Nanobody mutations against the Gordonia LeuA allosteric domain

The target is a 2-isopropylmalate synthase LeuA allosteric (dimerisation) domain-containing protein from Gordonia.

Target sequence: MDWNGFTSTYAPEGSIRLGSWTIEPAARDQIDCRATLSIDDRTMSLHAKASGPISAMTSMLYDIGAPIQILSLHQRTSGDQVITFLLCENDDRQCWAAGFGASSDEASVNALIAGANRLLPTARL

Starting nanobody, numbered sequentially along the chain: QLQLVESGGGLVQAGGSMRLSCAASRNFDFFEMGWHRQAPGKQRELVAKIFYKFTDYADSVKGRFTISRDNTKNTVYLQMNSLKVEDTAVYYCAAEDFFTSELYWGQGTQVTVSS

Modelled complex:
Amino acid sequence: MDWNGFTSTYAPEGSIRLGSWTIEPAARDQIDCRATLSIDDRTMSLHAKASGPISAMTSMLYDIGAPIQILSLHQRTSGDQVITFLLCENDDRQCWAAGFGASSDEASVNALIAGANRLLPTARL
Amino acid sequence: QLQLVESGGGLVQAGGSMRLSCAASRNFDFFEMGWHRQAPGKQRELVAKIFYKFTDYADSVKGRFTISRDNTKNTVYLQMNSLKVEDTAVYYCAAEDFFTSELYWGQGTQVTVSS
Repeated sequence: MDWNGFTSTYAPEGSIRLGSWTIEPAARDQIDCRATLSIDDRTMSLHAKASGPISAMTSMLYDIGAPIQILSLHQRTSGDQVITFLLCENDDRQCWAAGFGASSDEASVNALIAGANRLLPTARL
Repeated sequence: QLQLVESGGGLVQAGGSMRLSCAASRNFDFFEMGWHRQAPGKQRELVAKIFYKFTDYADSVKGRFTISRDNTKNTVYLQMNSLKVEDTAVYYCAAEDFFTSELYWGQGTQVTVSS
């Protein structure tokens, strides 16, 4: 498949969009993560304390009604980009999702958002 | 499982151009494709690699070589311009499985750059 086919399949845009997000150190190997997430026309400010950005975003997605389990994670660097593939699950439905970024965390969070969009289209939220 | 067949090698004068092709036995949607080369008495080295729009090149070939892919033909190309005698080598197509890191190699094609 070409780039457009790959991204539309594994890294689709959808109802859930990541706006701003920030990560600050917290006590004892934790982070404070703050993000804005949109579902269509609604924007929400969310906060999570977690051991890392992926678990923080999973918690935020759970809070907006988009619970995602990660069954497998594969990650590689190609050029100056990091590419993450996640096997995502919601209930009995699974999909692969891809994300890209300049860092491991950015690529993984983008992959998780894509997974939520593949498994939970607007009609299901 | 993935089979790779190179073609397009041969003799070329310095300053010339040549295009190598690598036909894969199936789609490479989840493979990082690449070209490596081995000159006489040297170790095999990465020349270029590609995953969709993401490319990486060895410093010695930047600006002269271009890697590309054609998904409809399951083929990867190496366009080599401004060839130098130092580019003389056997060129190998490689595929690395994104999930398993398993490497697949072609048989190689000889490129000889004459002065």

All structures and binding outcomes here are computed, and none was measured experimentally.

Problem. What does F99H, in the binder's CDR3, do to the starting design?

Solution. Predicted affinity is about unchanged, and the start remains the running best. Phe99 lies against target His74, Phe85 and Trp96, whereas histidine keeps only Trp96. New contacts elsewhere, including a salt bridge from binder Glu32 to target Arg76, may offset the loss.

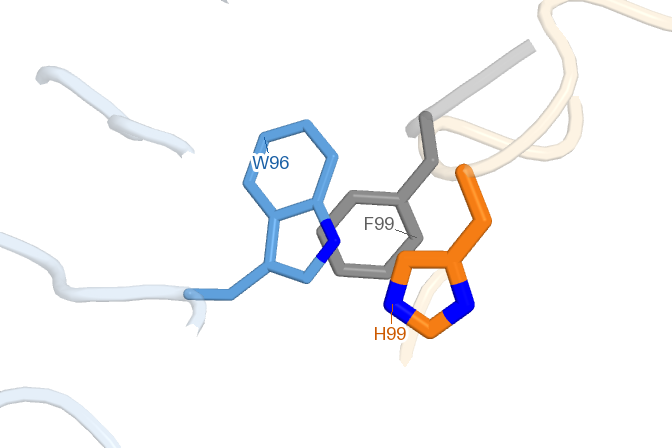
F99H beside target Trp96, with the old binder laid onto the new pose, the old side chain gray, the new one orange and the target blue. These views use one predicted model apiece and draw its polar contacts as dashes; some don't hold up in repeat predictions, and the text doesn't count them.

Problem. How does T100Q, at the next CDR3 position, fare?

Solution. It is predicted to be harmless but brings no gain, so it is not kept. Binder Thr100 only grazes target Arg76, and glutamine finds no lasting partner, which suggests that this position contributes little.

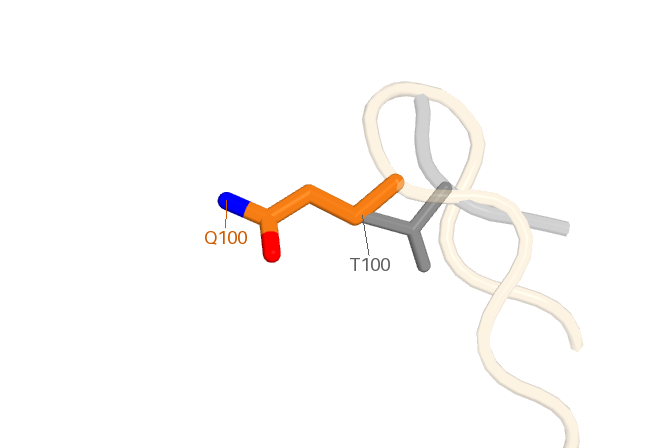
T100Q, with no target residue near enough to be drawn.

Problem. What happens when F54W enlarges an aromatic side chain in CDR2?

Solution. Predicted affinity decreases, and the binder keeps Phe54. Both rings contact target Trp3, Ser78, Gln81, Ile83 and Phe100, although the variant loses a hydrogen bond between binder Ser101 and target Arg76. Tryptophan may fit less comfortably, but the local contacts do not explain the decline.

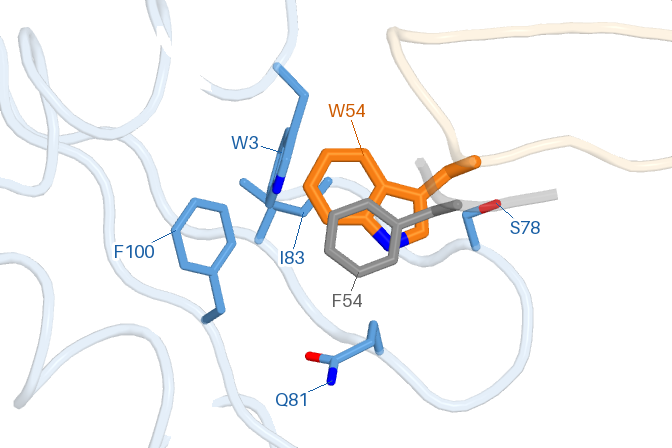
F54W among target Trp3, Ser78, Gln81, Ile83 and Phe100.

Problem. What does the same exchange do in CDR3, as F98W?

Solution. This variant is expected to be a stronger binder and becomes the running best. Like phenylalanine, Trp98 rests on the target strand residues His74, Gln75, Arg76, Ile83 and Phe85, with a backbone hydrogen bond to Arg76. Its broader ring may cover that surface more fully, outweighing the loss of a backbone hydrogen bond from binder Phe99 to target His74.

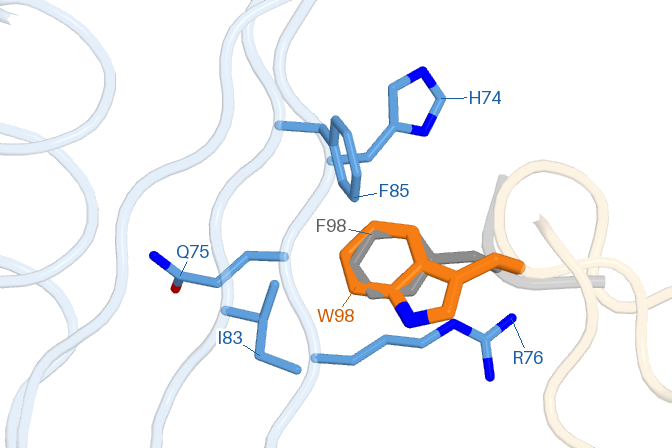
F98W with target His74, Gln75, Arg76, Ile83 and Phe85.

Problem. S101R adds a positive charge to CDR3. How does it compare with the running best?

Solution. The two are about level by the score, so Ser101 stays. Serine's hydrogen bond to target Arg76 gives way to packing between two like-charged arginines. That packing and a new salt bridge from binder Glu32 to Arg76 may balance the repulsion.

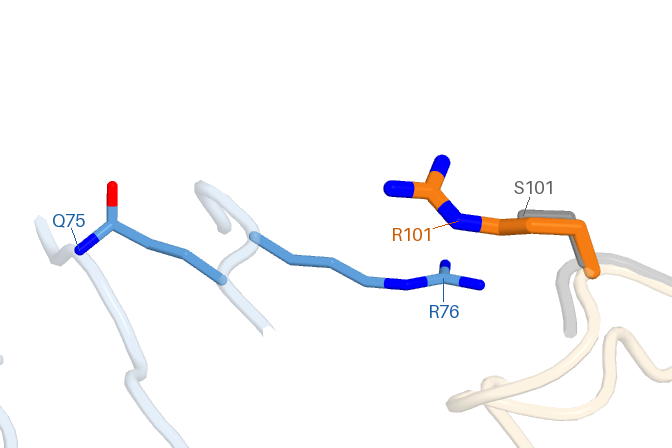
S101R near target Gln75 and Arg76.

Problem. What follows when F30L replaces a CDR1 ring with a branched aliphatic side chain?

Solution. Predicted affinity increases, making F98W+F30L the running best. Leucine keeps phenylalanine's contacts with target Tyr10 and Phe85, so a ring seems unnecessary here. Binder Glu32 gains a salt bridge to target Arg76, and binder Thr55 a backbone hydrogen bond to target Ser78. The smaller side chain may let the surrounding residues settle more favorably.

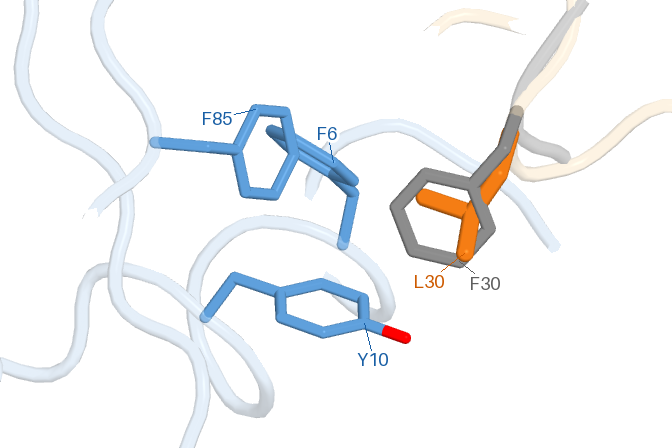
F30L with target Phe6, Tyr10 and Phe85.

Problem. How does CDR2 respond to Y52P?

Solution. The mutation is predicted to be very harmful and is discarded. Binder Tyr52 spans target Met1, Asp2, Trp3 and Phe6, while proline reaches only the last two. Proline also restricts the backbone, which may explain why nearby hydrogen bonds to target Ser78 rearrange.

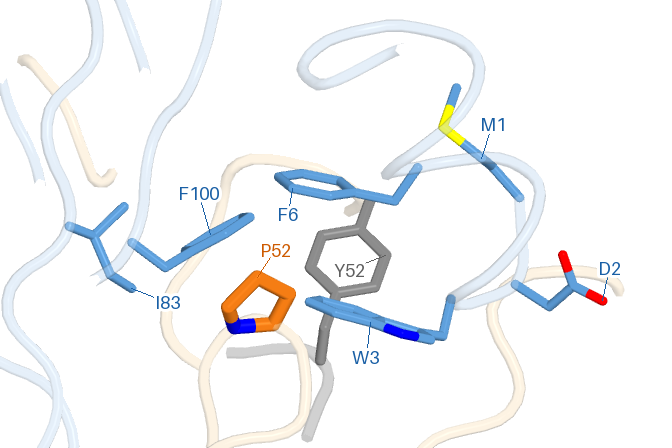
Y52P with target Met1, Asp2, Trp3, Phe6, Ile83 and Phe100.

Problem. D29R reverses a charge in CDR1. What is the effect?

Solution. Predicted affinity decreases sharply, and Asp29 is retained. Aspartate hydrogen-bonds to the backbone of target Met1. Arginine still touches Met1 but lacks that bond, plausibly because its side chain cannot act as an acceptor. The hydrogen bond from binder Arg69 to the same target residue also disappears.

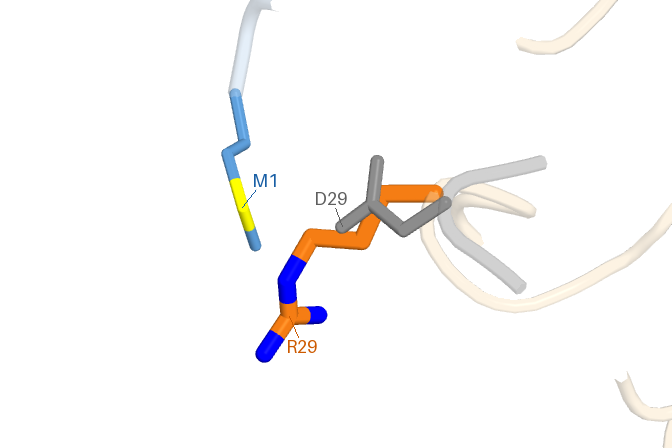
D29R beside target Met1.

Problem. What about a small, neutral side chain there, with D29S?

Solution. This variant is far inferior by the score and is also dropped. Serine hardly reaches target Met1 and does not reproduce the hydrogen bond. As with arginine, binder Leu30 loses contact with target Phe85. Together, the two variants suggest that aspartate's reach and negative charge help hold CDR1 in place.

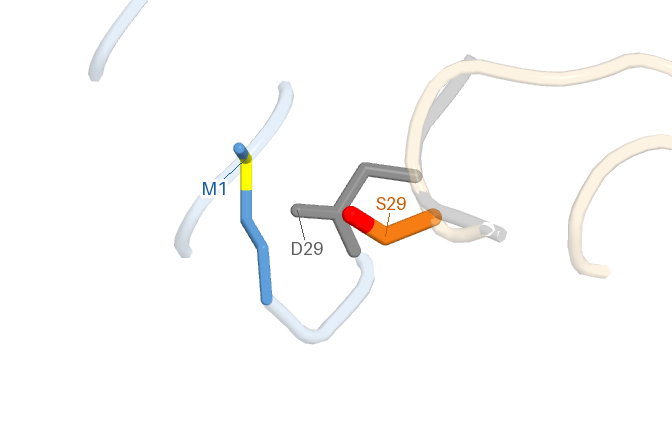
D29S beside target Met1.

Problem. D97N turns a CDR3 acid into an amide of similar size. How does the variant fare?

Solution. It is expected to be a much weaker binder, so Asp97 stays. The backbone hydrogen bond to target Arg76 is lost, and asparagine has no stable target contact. Since that bond came from the main chain, the side chain's role is probably indirect, perhaps maintaining the shape of the loop.

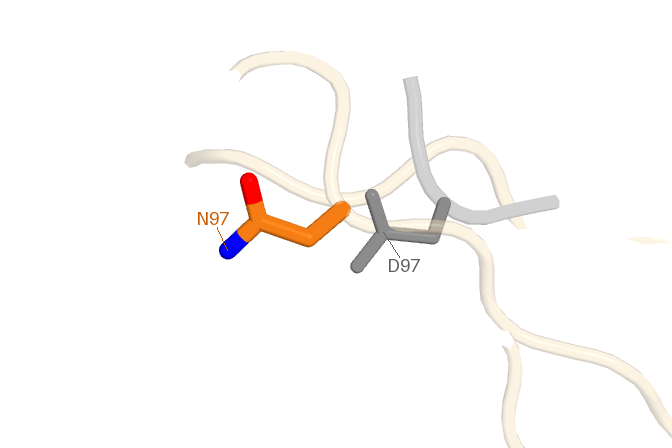
D97N, with no target residue close enough to show.

Problem. What does F54Q, a polar replacement in CDR2, do?

Solution. Predicted affinity decreases greatly, and the running best stands. Binder Phe54 sits among target Trp3, Gln81, Ile83 and Phe100, a mostly nonpolar group that probably suits an amide poorly. The variant cannot be placed reliably on the target, so its own contacts are unknown.

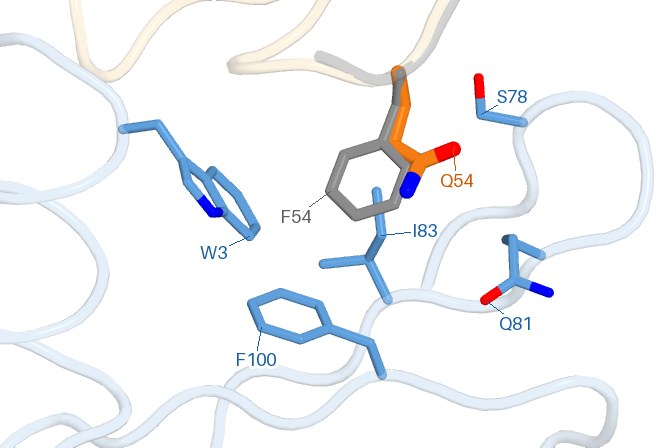
F54Q laid onto the earlier design's pose, with target Trp3, Ser78, Gln81, Ile83 and Phe100.

Problem. How does S101N in CDR3 compare with the running best?

Solution. Predicted affinity holds about steady, and the mutation is not adopted. Binder Ser101 now only brushes target Arg76, whereas asparagine hydrogen-bonds to it. An added hydrogen bond can be worth little, possibly because both partners give up bonds to water to form it.

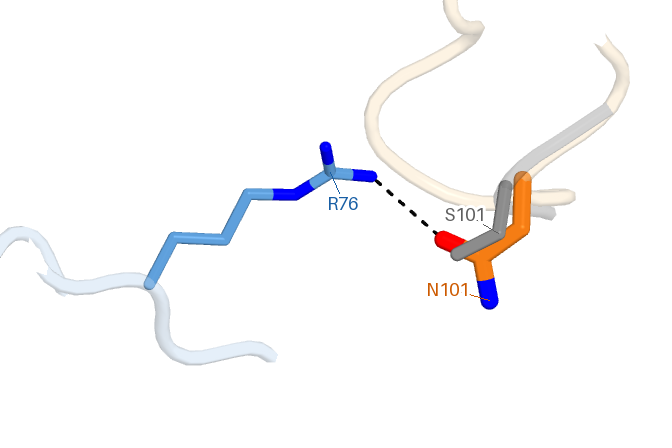
S101N beside target Arg76.

Problem. E96S shortens a CDR3 side chain and removes its charge. What results?

Solution. The mutation is predicted to be helpful, and F98W+F30L+E96S becomes the running best. Glutamate's packing and salt bridge with target Arg76 give way to a serine hydrogen bond. Binder Glu32, already paired with Arg76, now also packs against it, although binder Trp98 loses its backbone bond there. One acidic partner may be enough for this arginine, with serine easing the crowding around it.

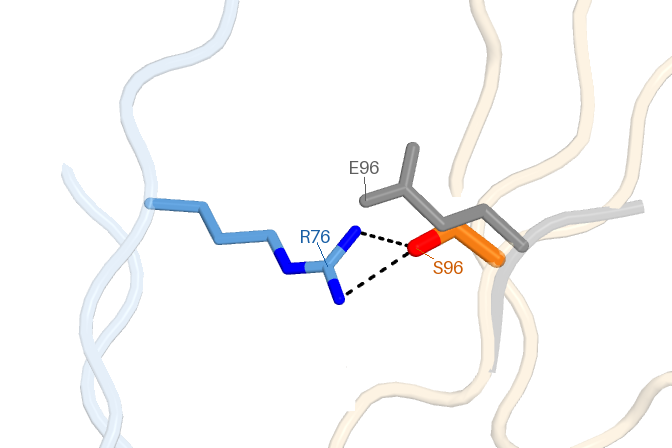
E96S beside target Arg76.

Problem. What does Y52I, a branched hydrophobic replacement in CDR2, do to this design?

Solution. The variant is inferior by the score and is set aside. Isoleucine keeps tyrosine's contacts with target Trp3 and Phe6 but loses Met1 and Asp2. Proline lost the same pair, which suggests that reach matters here, apart from any backbone restriction.

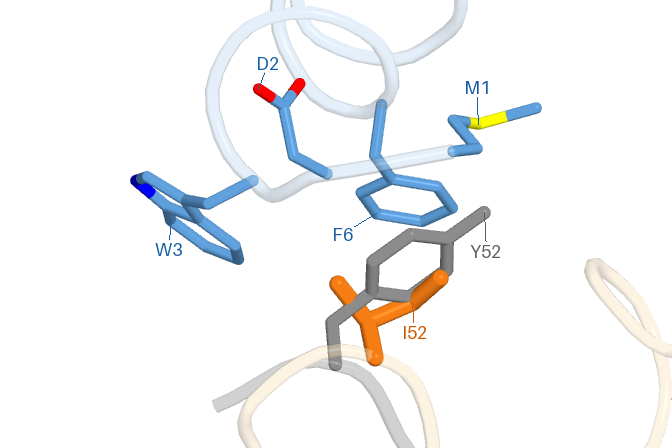
Y52I with target Met1, Asp2, Trp3 and Phe6.

Problem. How does its isomer fare, in Y52L?

Solution. A much weaker binder is expected, and Tyr52 stays. Leucine likewise touches only target Trp3 and Phe6. Contacts also vanish elsewhere, including binder Leu30 with target Tyr10 and binder Lys49 with target Thr77. These wider losses may be why leucine costs more than isoleucine.

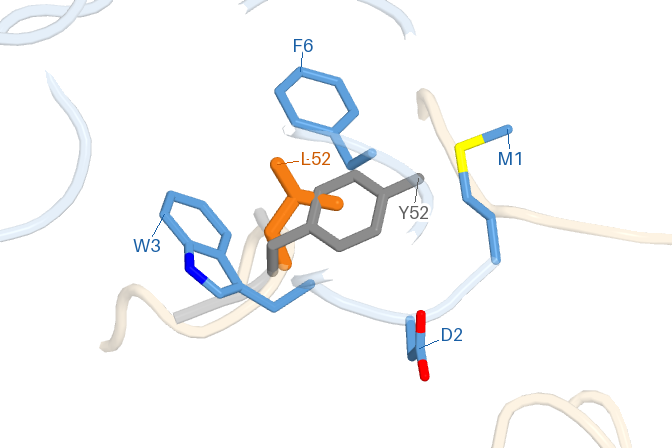
Y52L with target Met1, Asp2, Trp3 and Phe6.

Problem. What happens when S96R puts a long, basic side chain into CDR3?

Solution. Predicted affinity decreases, so Ser96 is kept. Arginine lies against target Arg76 without serine's hydrogen bond, and binder Glu32 no longer packs there. Repulsion between the neighboring positive charges is a likely cause.

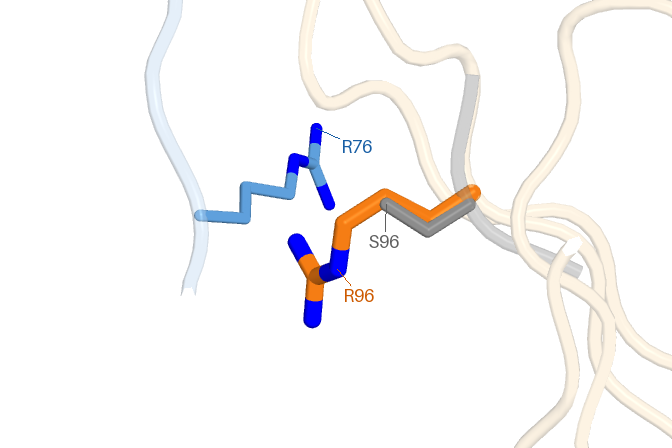
S96R beside target Arg76.

Problem. F54V makes a CDR2 side chain smaller while keeping it nonpolar. What is the outcome?

Solution. It is predicted to be strongly harmful and is rejected. No dependable bound arrangement emerges for the variant. Valine is probably too short to bridge target Trp3, Gln81, Ile83 and Phe100 as phenylalanine does, so hydrophobicity alone seems insufficient.

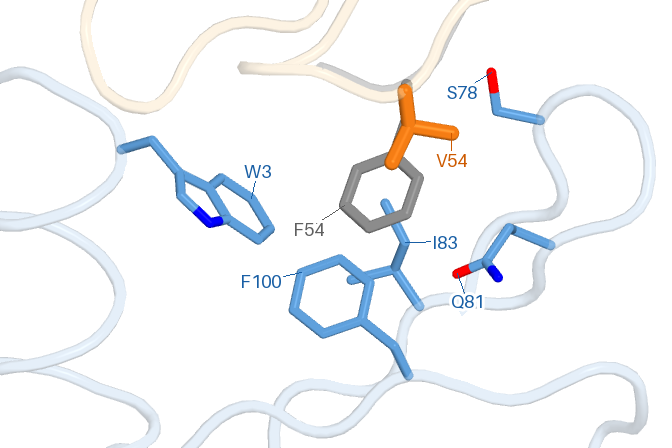
F54V laid onto the earlier design's pose, with target Trp3, Ser78, Gln81, Ile83 and Phe100.

Problem. How does S96K, placing lysine in CDR3, compare with the running best?

Solution. It is inferior by the score, and serine remains. Lysine trades the hydrogen bond to target Arg76 for a close contact between like charges, while binder Asp56 loses its packing against target Ser78 and Gly79. The agreement with S96R suggests that a long, positive side chain suits this spot less well than a small, neutral one.

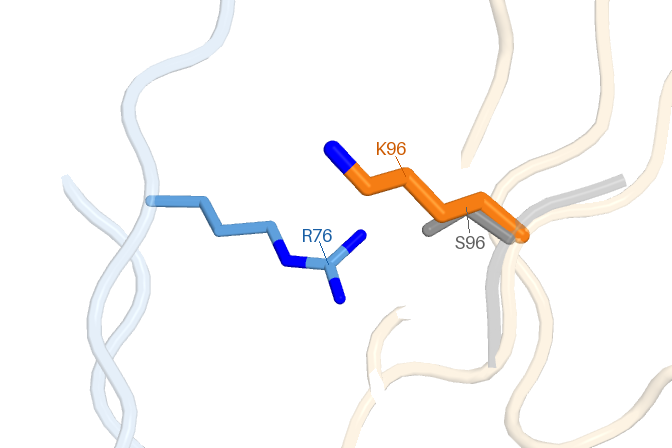
S96K beside target Arg76.

The overall best design is F30L+F98W+E96S. It is expected to be a far stronger binder than the start, and its interface is predicted with confidence.

Final sequence: QLQLVESGGGLVQAGGSMRLSCAASRNFDLFEMGWHRQAPGKQRELVAKIFYKFTDYADSVKGRFTISRDNTKNTVYLQMNSLKVEDTAVYYCAASDWFTSELYWGQGTQVTVSS

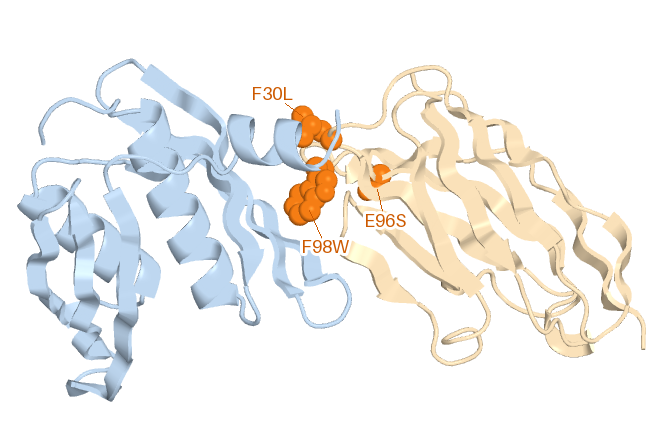
The whole final complex, with the target pale blue, the binder pale orange and the side chains of F30L+F98W+E96S as orange spheres.

Against this target, the predictions favor broad hydrophobic coverage with side chains of particular sizes. Binder Trp98 covers the target strands around His74, Arg76, Ile83 and Phe85, flanked by binder Phe51 and Phe99, while leucine is preferred to phenylalanine at binder position 30. In CDR2, Tyr52 reaches the target's first residues where proline, isoleucine and leucine fall short, and Phe54 is preferred to the larger, smaller and polar replacements tried.

Among the binder's polar residues, the predictions favor keeping Asp29 at target Met1, and meeting target Arg76 with the charge of Glu32, the backbone of Asp97 and a small, neutral Ser96. They argue against replacing either aspartate or putting a positive charge at position 96. Binder positions 99 to 101 tolerate the mutations tried, with no predicted gain.